# One Binder, One Lysine-Rich Target: Reading Substitutions on LC3 Gamma

The target is microtubule-associated protein 1 light chain 3 gamma.

Target sequence: MAPFEKSMEMMPFKQRKCLETRKDEVCTIRSKFPNKLPVIVERYIREKTLPLLDKTKFLVPFELTLGQFLCLLRNKISLESTQALFLLVAEKSMSCMSSSMGEVYSHHSDTDGFLYITYASQEVFGAPQPAARPHC

Starting binder sequence: SREAREARLHSIVIAKIATGSKPQIYEAVETVSNRLDRADALELVKDIINFRFGDEPGYAELSDRLLKLVDKRIAEVQQ

Structure prediction before any mutation:
């Protein structure tokens, strides 16, 4: 029998925790830090070259821009300056790097109250024109 | 104001926990905890730690050490 690797970090956060628990976590942390936003960061499921982050949950200020957050993630992953890093928000690619996390949260947060961000080394493709970007 | 100063200190922990190495996180939590002098403000540091690391098995040892450090400080300010 070939060995297989089991890691709870590989399961998506929504599959590790039920909706009620996720809502309770958001409600609790938002009540204690009303000027911060809860964010889940996960690797794209088909990503082949970028490492997993050692941390999934982030608490970020409203005024942090998406571009600043991208820089934080690049440093955390230790990417070379030439390596591509793309962010998908609510499963849609984002191009507005000057948007604040507060603006992104208001438009794209999940019903559980978390903002979900996925990172990948490439935009989604398969057909010549992959999934359309989300409307801003 | 005291509330504003405490909020700035909490923000330092929040930022360092997001970006730092384990030693950097420990130093930041230690430094901020020594600058806080109210149990309520220190309990919020514990809430940050628990939110960030509560579900992270690779961080269970660091999380326990951080929570114990903050609890020791809480006991000190309550005497």

Every structure and every binding effect discussed here is computed, not measured.

## 1. D55E

Should D55E, a substitution in a binder loop, be considered a gain-of-binding variant? No, it is predicted to lose binding, and by a large margin, so the starting design remains the template.

In the template, the binder's Asp55 forms salt bridges with the target's Lys17 and Lys57, although Glu25 of the target, a like charge, is close by. In the mutant, Glu55 only grazes the target's Lys55, and the whole binder is placed differently. Both side chains are negative, so charge alone cannot be the explanation; the extra length of glutamate may be what this spot does not accommodate.

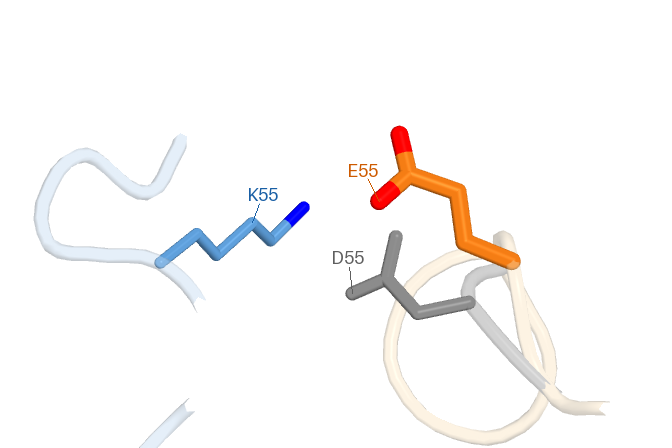
D55E, with the old side chain in gray, the new one in orange and the target's Lys55 in blue; the old binder is laid onto the new pose. Dashes in these pictures mark polar contacts in a single prediction; the text follows the consensus of the predictions, so the two can differ.

## 2. I25R

Determine whether binding rises after I25R, on the binder's second helix. No, it is predicted to fall, and the template is unchanged.

Ile25 makes only a slight contact with the target's Lys55, and Arg25 makes no lasting contact at all. Elsewhere, the binder's Ile14 no longer packs on Phe33 and Arg52 no longer packs on Lys57, while Phe51 gains packing on Phe58. A likely reason for the loss is charge: arginine brings a positive group to the neighborhood of a positive lysine.

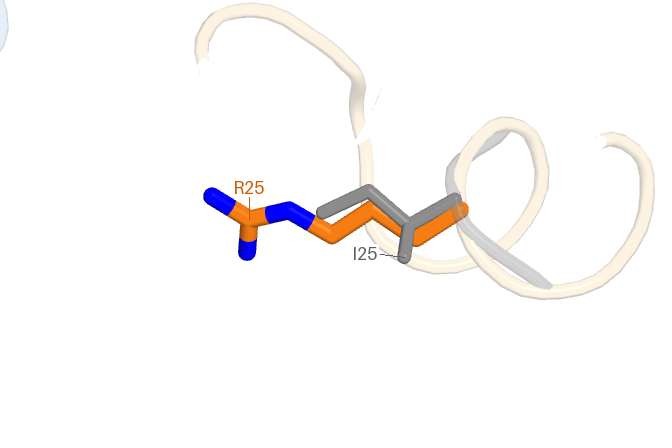
I25R, with the old binder laid onto the new pose; no target residue is close enough to be drawn.

## 3. R2K

Does the R2K mutant gain or lose affinity for the target compared with the template? Neither; predicted affinity is conserved, and the template stays in place.

Residue 2 lies on the first helix and has no steady contact with the target, as arginine or as lysine. The substitution also keeps the positive charge, so a flat result is unsurprising. One distant change appears, the loss of the salt bridge between the binder's Asp55 and the target's Lys57, yet the prediction barely registers it.

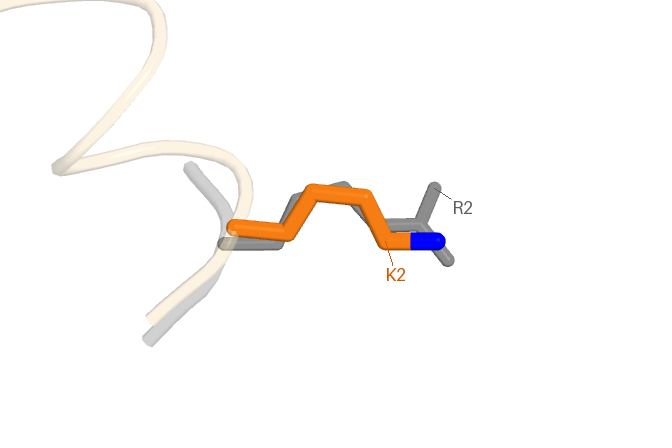
R2K on the first helix, with no target residue close enough to be drawn.

## 4. F53I

Could you be kind and say whether, after F53I on the third helix, the binder attaches to the target better than before? Yes, it is predicted to attach better, and this mutant becomes the new template.

Phe53 packs on the target's Lys55, and Ile53 does the same. Around it, the binder's Ile17 and Glu56 now pack on Lys55 too, whereas Arg52 no longer crowds that lysine and Asp55 gives up its packing on Lys17, though not its salt bridge there. Perhaps a smaller, non-aromatic side chain lets the neighbors settle better, but the contacts do not prove it.

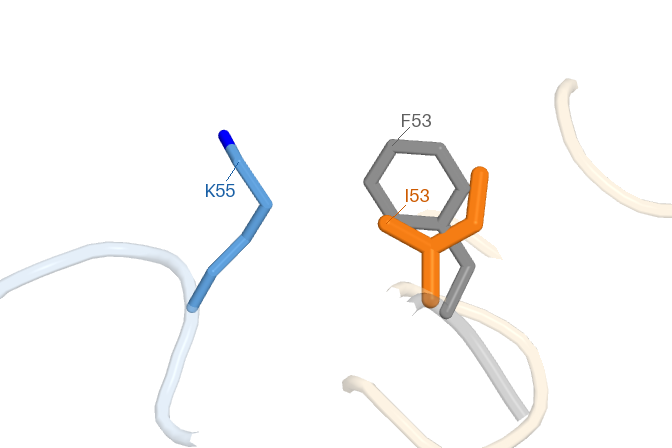
F53I beside the target's Lys55.

## 5. S21N

True or false: compared with the template, S21N changes binding to the target very little. False; binding is predicted to deteriorate greatly, and the F53I design is kept.

Ser21 sits in the loop after the first helix and has no steady contact with the target. For the mutant, the prediction settles on no dependable placement, so Asn21 cannot be assigned contacts of its own. Nothing in the template's contacts explains so large a drop. The lesson is one of caution: a residue that does not touch the target can still matter to the prediction.

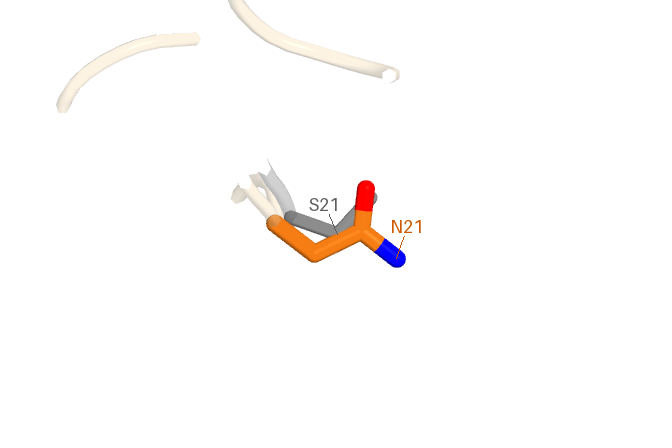
S21N, with the variant laid onto the earlier design's pose and no target residue close enough to be drawn.

## 6. I17L

Is binding lost with I17L, on the first helix? Yes, predicted binding declines sharply, and the template does not change.

Ile17 packs on the target's Lys55, and its backbone hydrogen-bonds to the same lysine. Leu17 has no steady contact, and the binder shifts to a different pose. Isoleucine and leucine are equally greasy and equal in size, so hydrophobicity cannot be the cause. What differs is where the side chain branches, which may matter here.

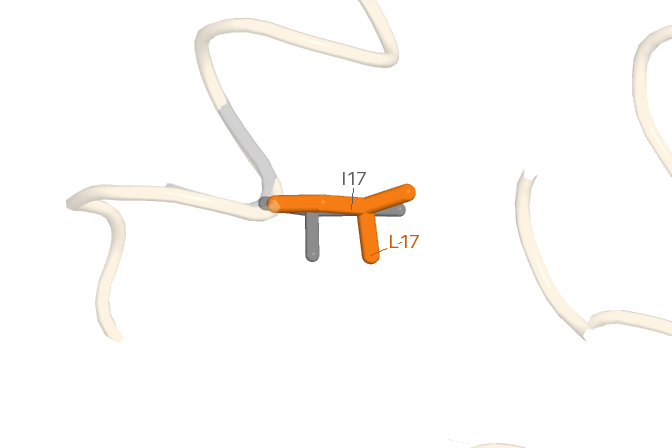
I17L, with the old binder laid onto the new pose and no target residue close enough to be drawn.

## 7. D47S

Should D47S, on the third helix, be considered a gain-of-binding variant? No, it is predicted to lose binding heavily, and the template holds.

Asp47 packs on the target's Lys32 and forms a salt bridge with it. Serine is small and polar but uncharged, so it cannot replace that salt bridge. The mutant has no trustworthy predicted placement, so its new contacts remain unknown; the missing negative charge is the probable cause.

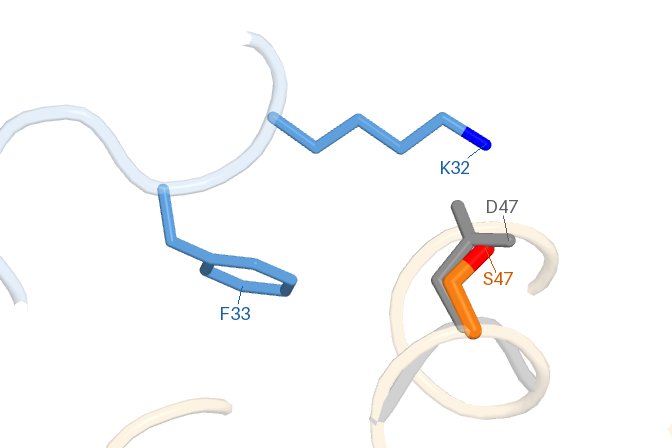
D47S near the target's Lys32 and Phe33, with the variant laid onto the earlier design's pose.

## 8. D55P

Determine whether binding rises after D55P, back at the loop position tried first. No, it is predicted to fall a long way, and the template is retained.

Asp55 still bridges the target's Lys17 and Lys57 in this template, with Glu25 nearby. Proline has no charge to offer either lysine, which plausibly accounts for the loss. It also makes a backbone more rigid, but since the mutant's pose is unreliable, any effect of that kind cannot be seen.

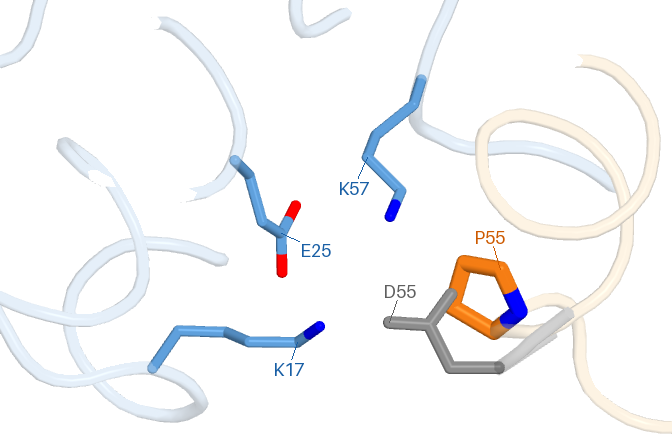
D55P near the target's Lys17, Glu25 and Lys57, with the variant laid onto the earlier design's pose.

## 9. R52A

Does R52A, on the third helix, gain or lose affinity for the target compared with the template? It is predicted to gain affinity, so R52A joins F53I in the new template.

The answer may surprise, because contacts disappear. Arg52 packs on the target's Lys57 and Phe58, and its side chain hydrogen-bonds to the backbone of Lys57; Ala52 merely brushes Lys55 and Lys57. The binder's Ile17 also loses its packing on Lys55, and Tyr59 a hydrogen bond to it. A reasonable inference is that removing a positive charge from beside two lysines outweighs those losses.

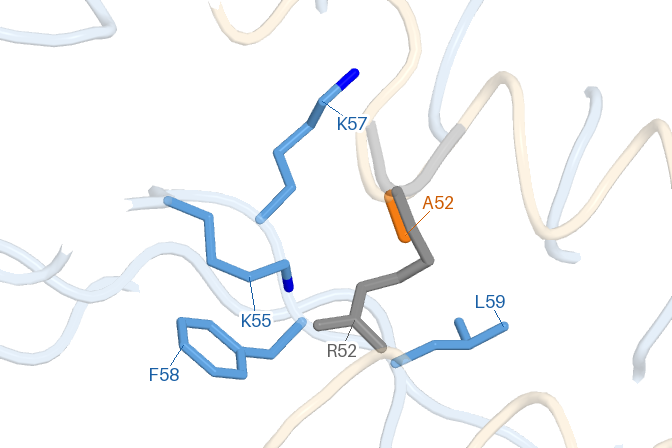
R52A beside the target's Lys55, Lys57, Phe58 and Leu59.

## 10. I17Y

Could you be kind and say whether, after I17Y, the binder attaches to the target better than before? No, it is predicted to attach less well, and the template stands.

In the current template Ile17 only lightly touches the target's Lys55. Tyr17 lightly touches Lys55 and Lys76, and the backbone of the binder's Gly20 gains a hydrogen bond to Lys76. Extra contacts, then, do not guarantee a better prediction. Tyrosine's bulk may be awkward here, though the contacts do not show why.

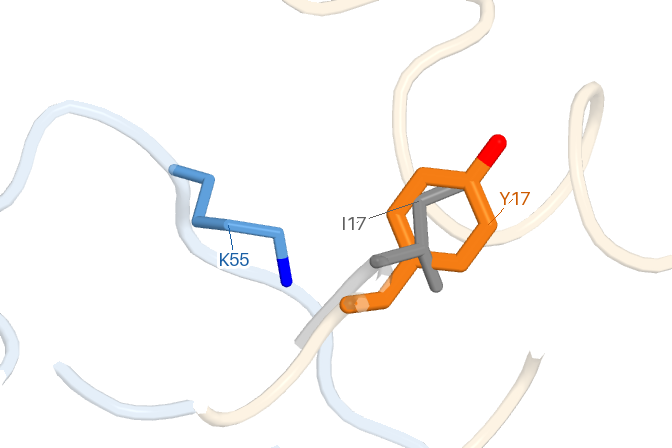
I17Y near the target's Lys55.

## 11. I53K

True or false: compared with the template, I53K changes binding to the target very little. False; binding is predicted to deteriorate, and Ile53 is kept.

Ile53 packs on the target's Lys55, whereas Lys53 has no steady contact. The likely reason is repulsion between two positive side chains. Nearby, the binder's Glu56 stops packing on Lys55, and Asp55 exchanges its salt bridge with Lys57 for one with the target's Arg16.

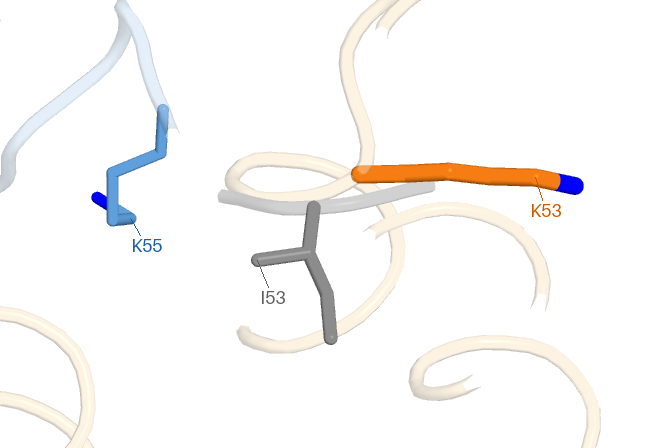
I53K near the target's Lys55.

## 12. I53Q

Is binding lost with I53Q, at the same position? No, predicted binding is preserved at about the same level, and the template is not replaced.

Gln53 still packs on the target's Lys55 and adds a hydrogen bond to it. The backbone of Ile17 also bonds to Lys55, and Glu56 to Thr56 of the target. These additions bring no predicted gain. Set beside lysine, glutamine suggests that polarity is tolerable here, while a positive charge is not.

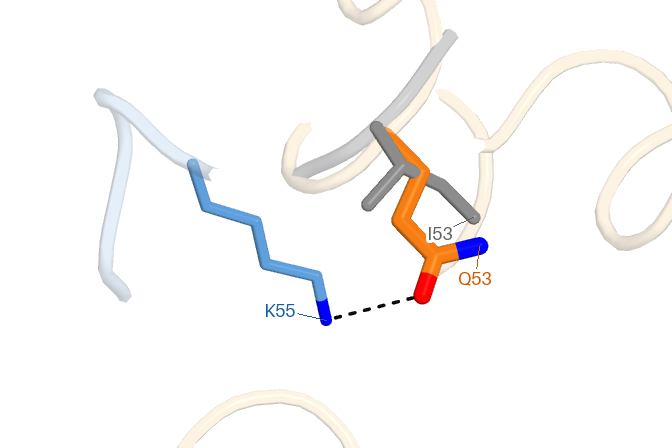
I53Q near the target's Lys55.

## 13. Y59L

Should Y59L, in the loop after the third helix, be considered a gain-of-binding variant? No, binding is predicted to be neutral, and the template carries on.

Tyr59 packs on the target's Asp54 and Lys55 and hydrogen-bonds to Asp54. Leu59 keeps only the packing on Asp54, while the backbone of the binder's Gly20 gains a hydrogen bond to Lys76. Apparently neither the ring nor its hydroxyl is indispensable.

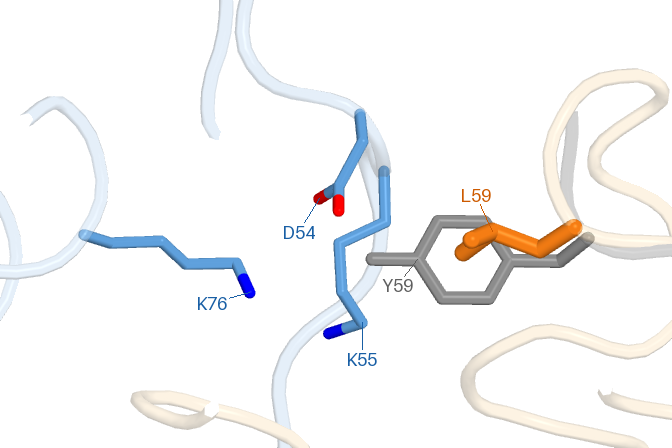
Y59L near the target's Asp54, Lys55 and Lys76.

## 14. I17L

Determine whether binding rises after I17L, now tried with Ala52 in place. No, it is again predicted to fall steeply, and the template is untouched.

Ile17's light touch on the target's Lys55 gives way to an equally light one on Asn75, and the binder again adopts a different pose. The contact lost is too small to explain the drop. Still, leucine fares badly in both backgrounds, consistent with a sensitivity to side-chain shape.

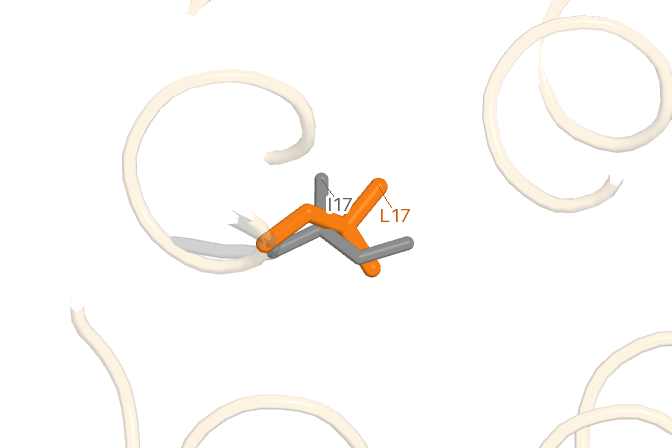
I17L in the newer template, with the old binder laid onto the new pose and no target residue close enough to be drawn.

## 15. H10R

Does H10R, on the first helix, gain or lose affinity for the target compared with the template? It is predicted to lose a great deal of affinity, and His10 remains.

His10 packs on the target's Phe33, one aromatic ring against another. Arg10 leaves that contact, barely reaches Glu63, and the binder moves to another pose. Losing the flat ring that suits Phe33 is a plausible cause; a faint approach to an opposite charge does not make up for it.

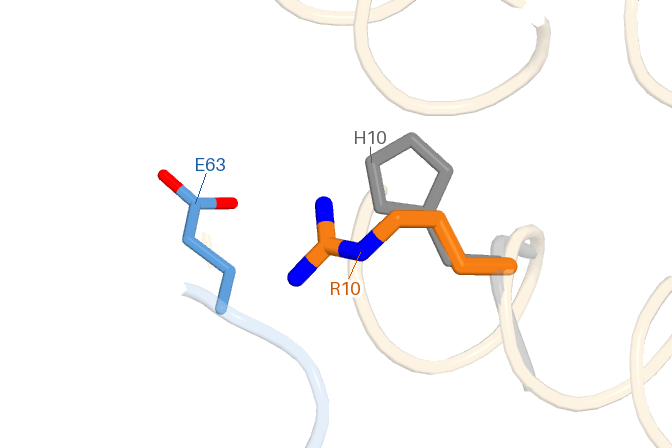
H10R near the target's Glu63, with the old binder laid onto the new pose.

## 16. D47I

Could you be kind and say whether, after D47I, the binder attaches to the target better than before? No, it is predicted to attach far less well, and Asp47 is retained.

Asp47 packs on and salt-bridges the target's Lys32. Isoleucine could offer greasy surface but no charge, so the loss again fits a need for a negative group. The mutant's own placement is too uncertain to read.

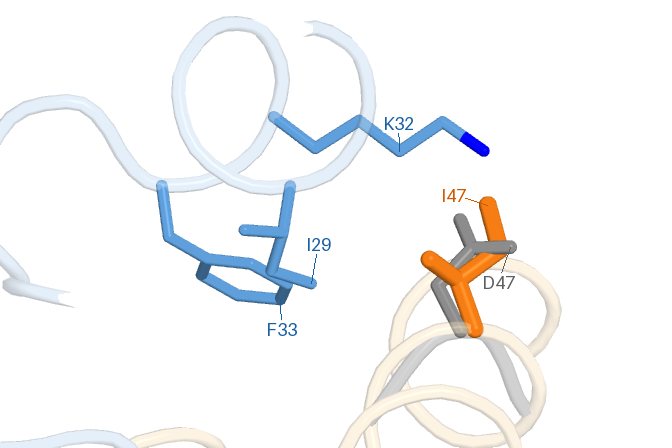
D47I near the target's Ile29, Lys32 and Phe33, with the variant laid onto the earlier design's pose.

## 17. D47N

True or false: compared with the template, D47N changes binding to the target very little. False; binding is predicted to deteriorate severely, and the template persists.

This is the most telling comparison at position 47. Asparagine nearly matches aspartate in size and stays polar, but it lacks the negative charge that pairs with the target's Lys32. Charge is therefore the likeliest reason, even though no reliable pose is available to confirm it.

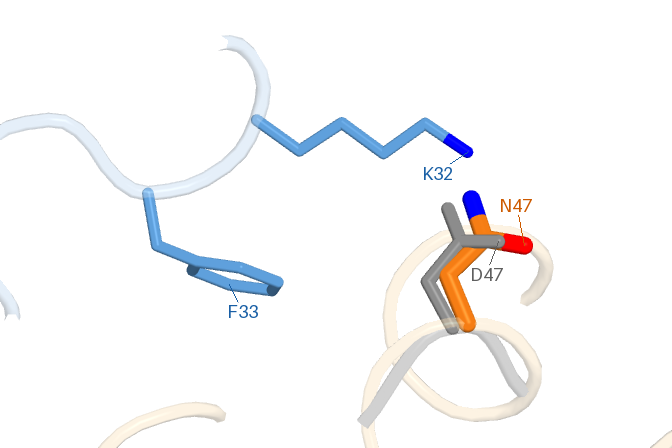
D47N near the target's Lys32 and Phe33, with the variant laid onto the earlier design's pose.

## 18. D55Y

Is binding lost with D55Y? Yes, predicted binding declines drastically, and Asp55 stays in the template.

Tyrosine replaces a small negative side chain with a large neutral one, so the salt bridges to the target's Lys17 and Lys57 cannot form. That is the probable cause, though the mutant's pose is not dependable. Being farther from Glu25's like charge in character brings no visible benefit.

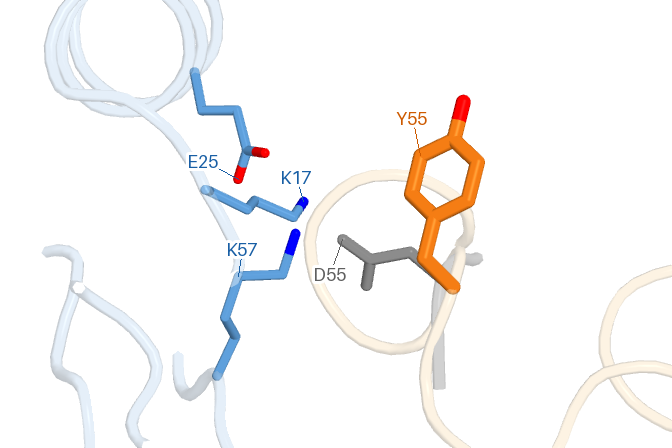
D55Y near the target's Lys17, Glu25 and Lys57, with the variant laid onto the earlier design's pose.

## 19. Y59F

Should Y59F be considered a gain-of-binding variant? No, binding is predicted to be neutral, and the template is unchanged.

Phe59 still packs on the target's Asp54 and Lys55; only the hydrogen bond to Asp54 goes. Because this substitution removes just the hydroxyl, it suggests that the bond contributes little to the prediction.

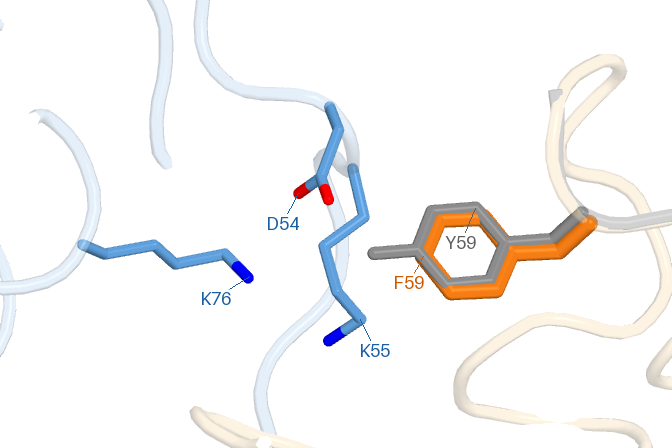
Y59F near the target's Asp54, Lys55 and Lys76.

## What this target wants from a binder

The best design overall is the starting binder with F53I plus R52A, predicted to bind far better than the start.

Final binder sequence: SREAREARLHSIVIAKIATGSKPQIYEAVETVSNRLDRADALELVKDIINFAIGDEPGYAELSDRLLKLVDKRIAEVQQ

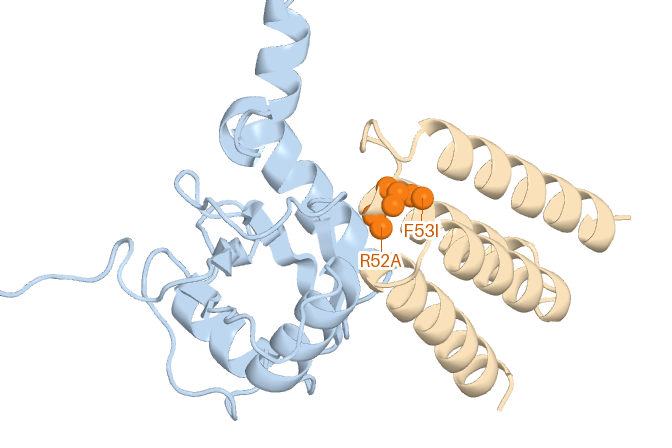
The whole final complex, with the target in pale blue, the binder in pale orange and the side chains that differ from the start as orange spheres.

What do the predictions favor? Above all, negative charge placed precisely against the target's lysines. Position 47 wants aspartate facing Lys32: serine, asparagine and isoleucine all fail there. Position 55 wants aspartate facing Lys17 and Lys57, and even glutamate fails, so size seems to count as well as charge.

Near the target's Lys55 and Lys57, avoid adding positive charge. Alanine beats arginine at position 52, and lysine is unfavorable at 53, where isoleucine and glutamine do about equally well and isoleucine improves on phenylalanine.

Position 10 favors histidine against Phe33 over arginine. Position 17 favors isoleucine over leucine or tyrosine, for reasons the contacts leave open, and Ser21 is best left alone despite touching nothing. Position 59 is forgiving: tyrosine, phenylalanine and leucine score alike in prediction.

The binder's Ile14, Leu44, Ile48 and Phe51 supply greasy packing around Phe33, Leu59 and their neighbors. None of them is varied here, so keeping them is prudent rather than proven.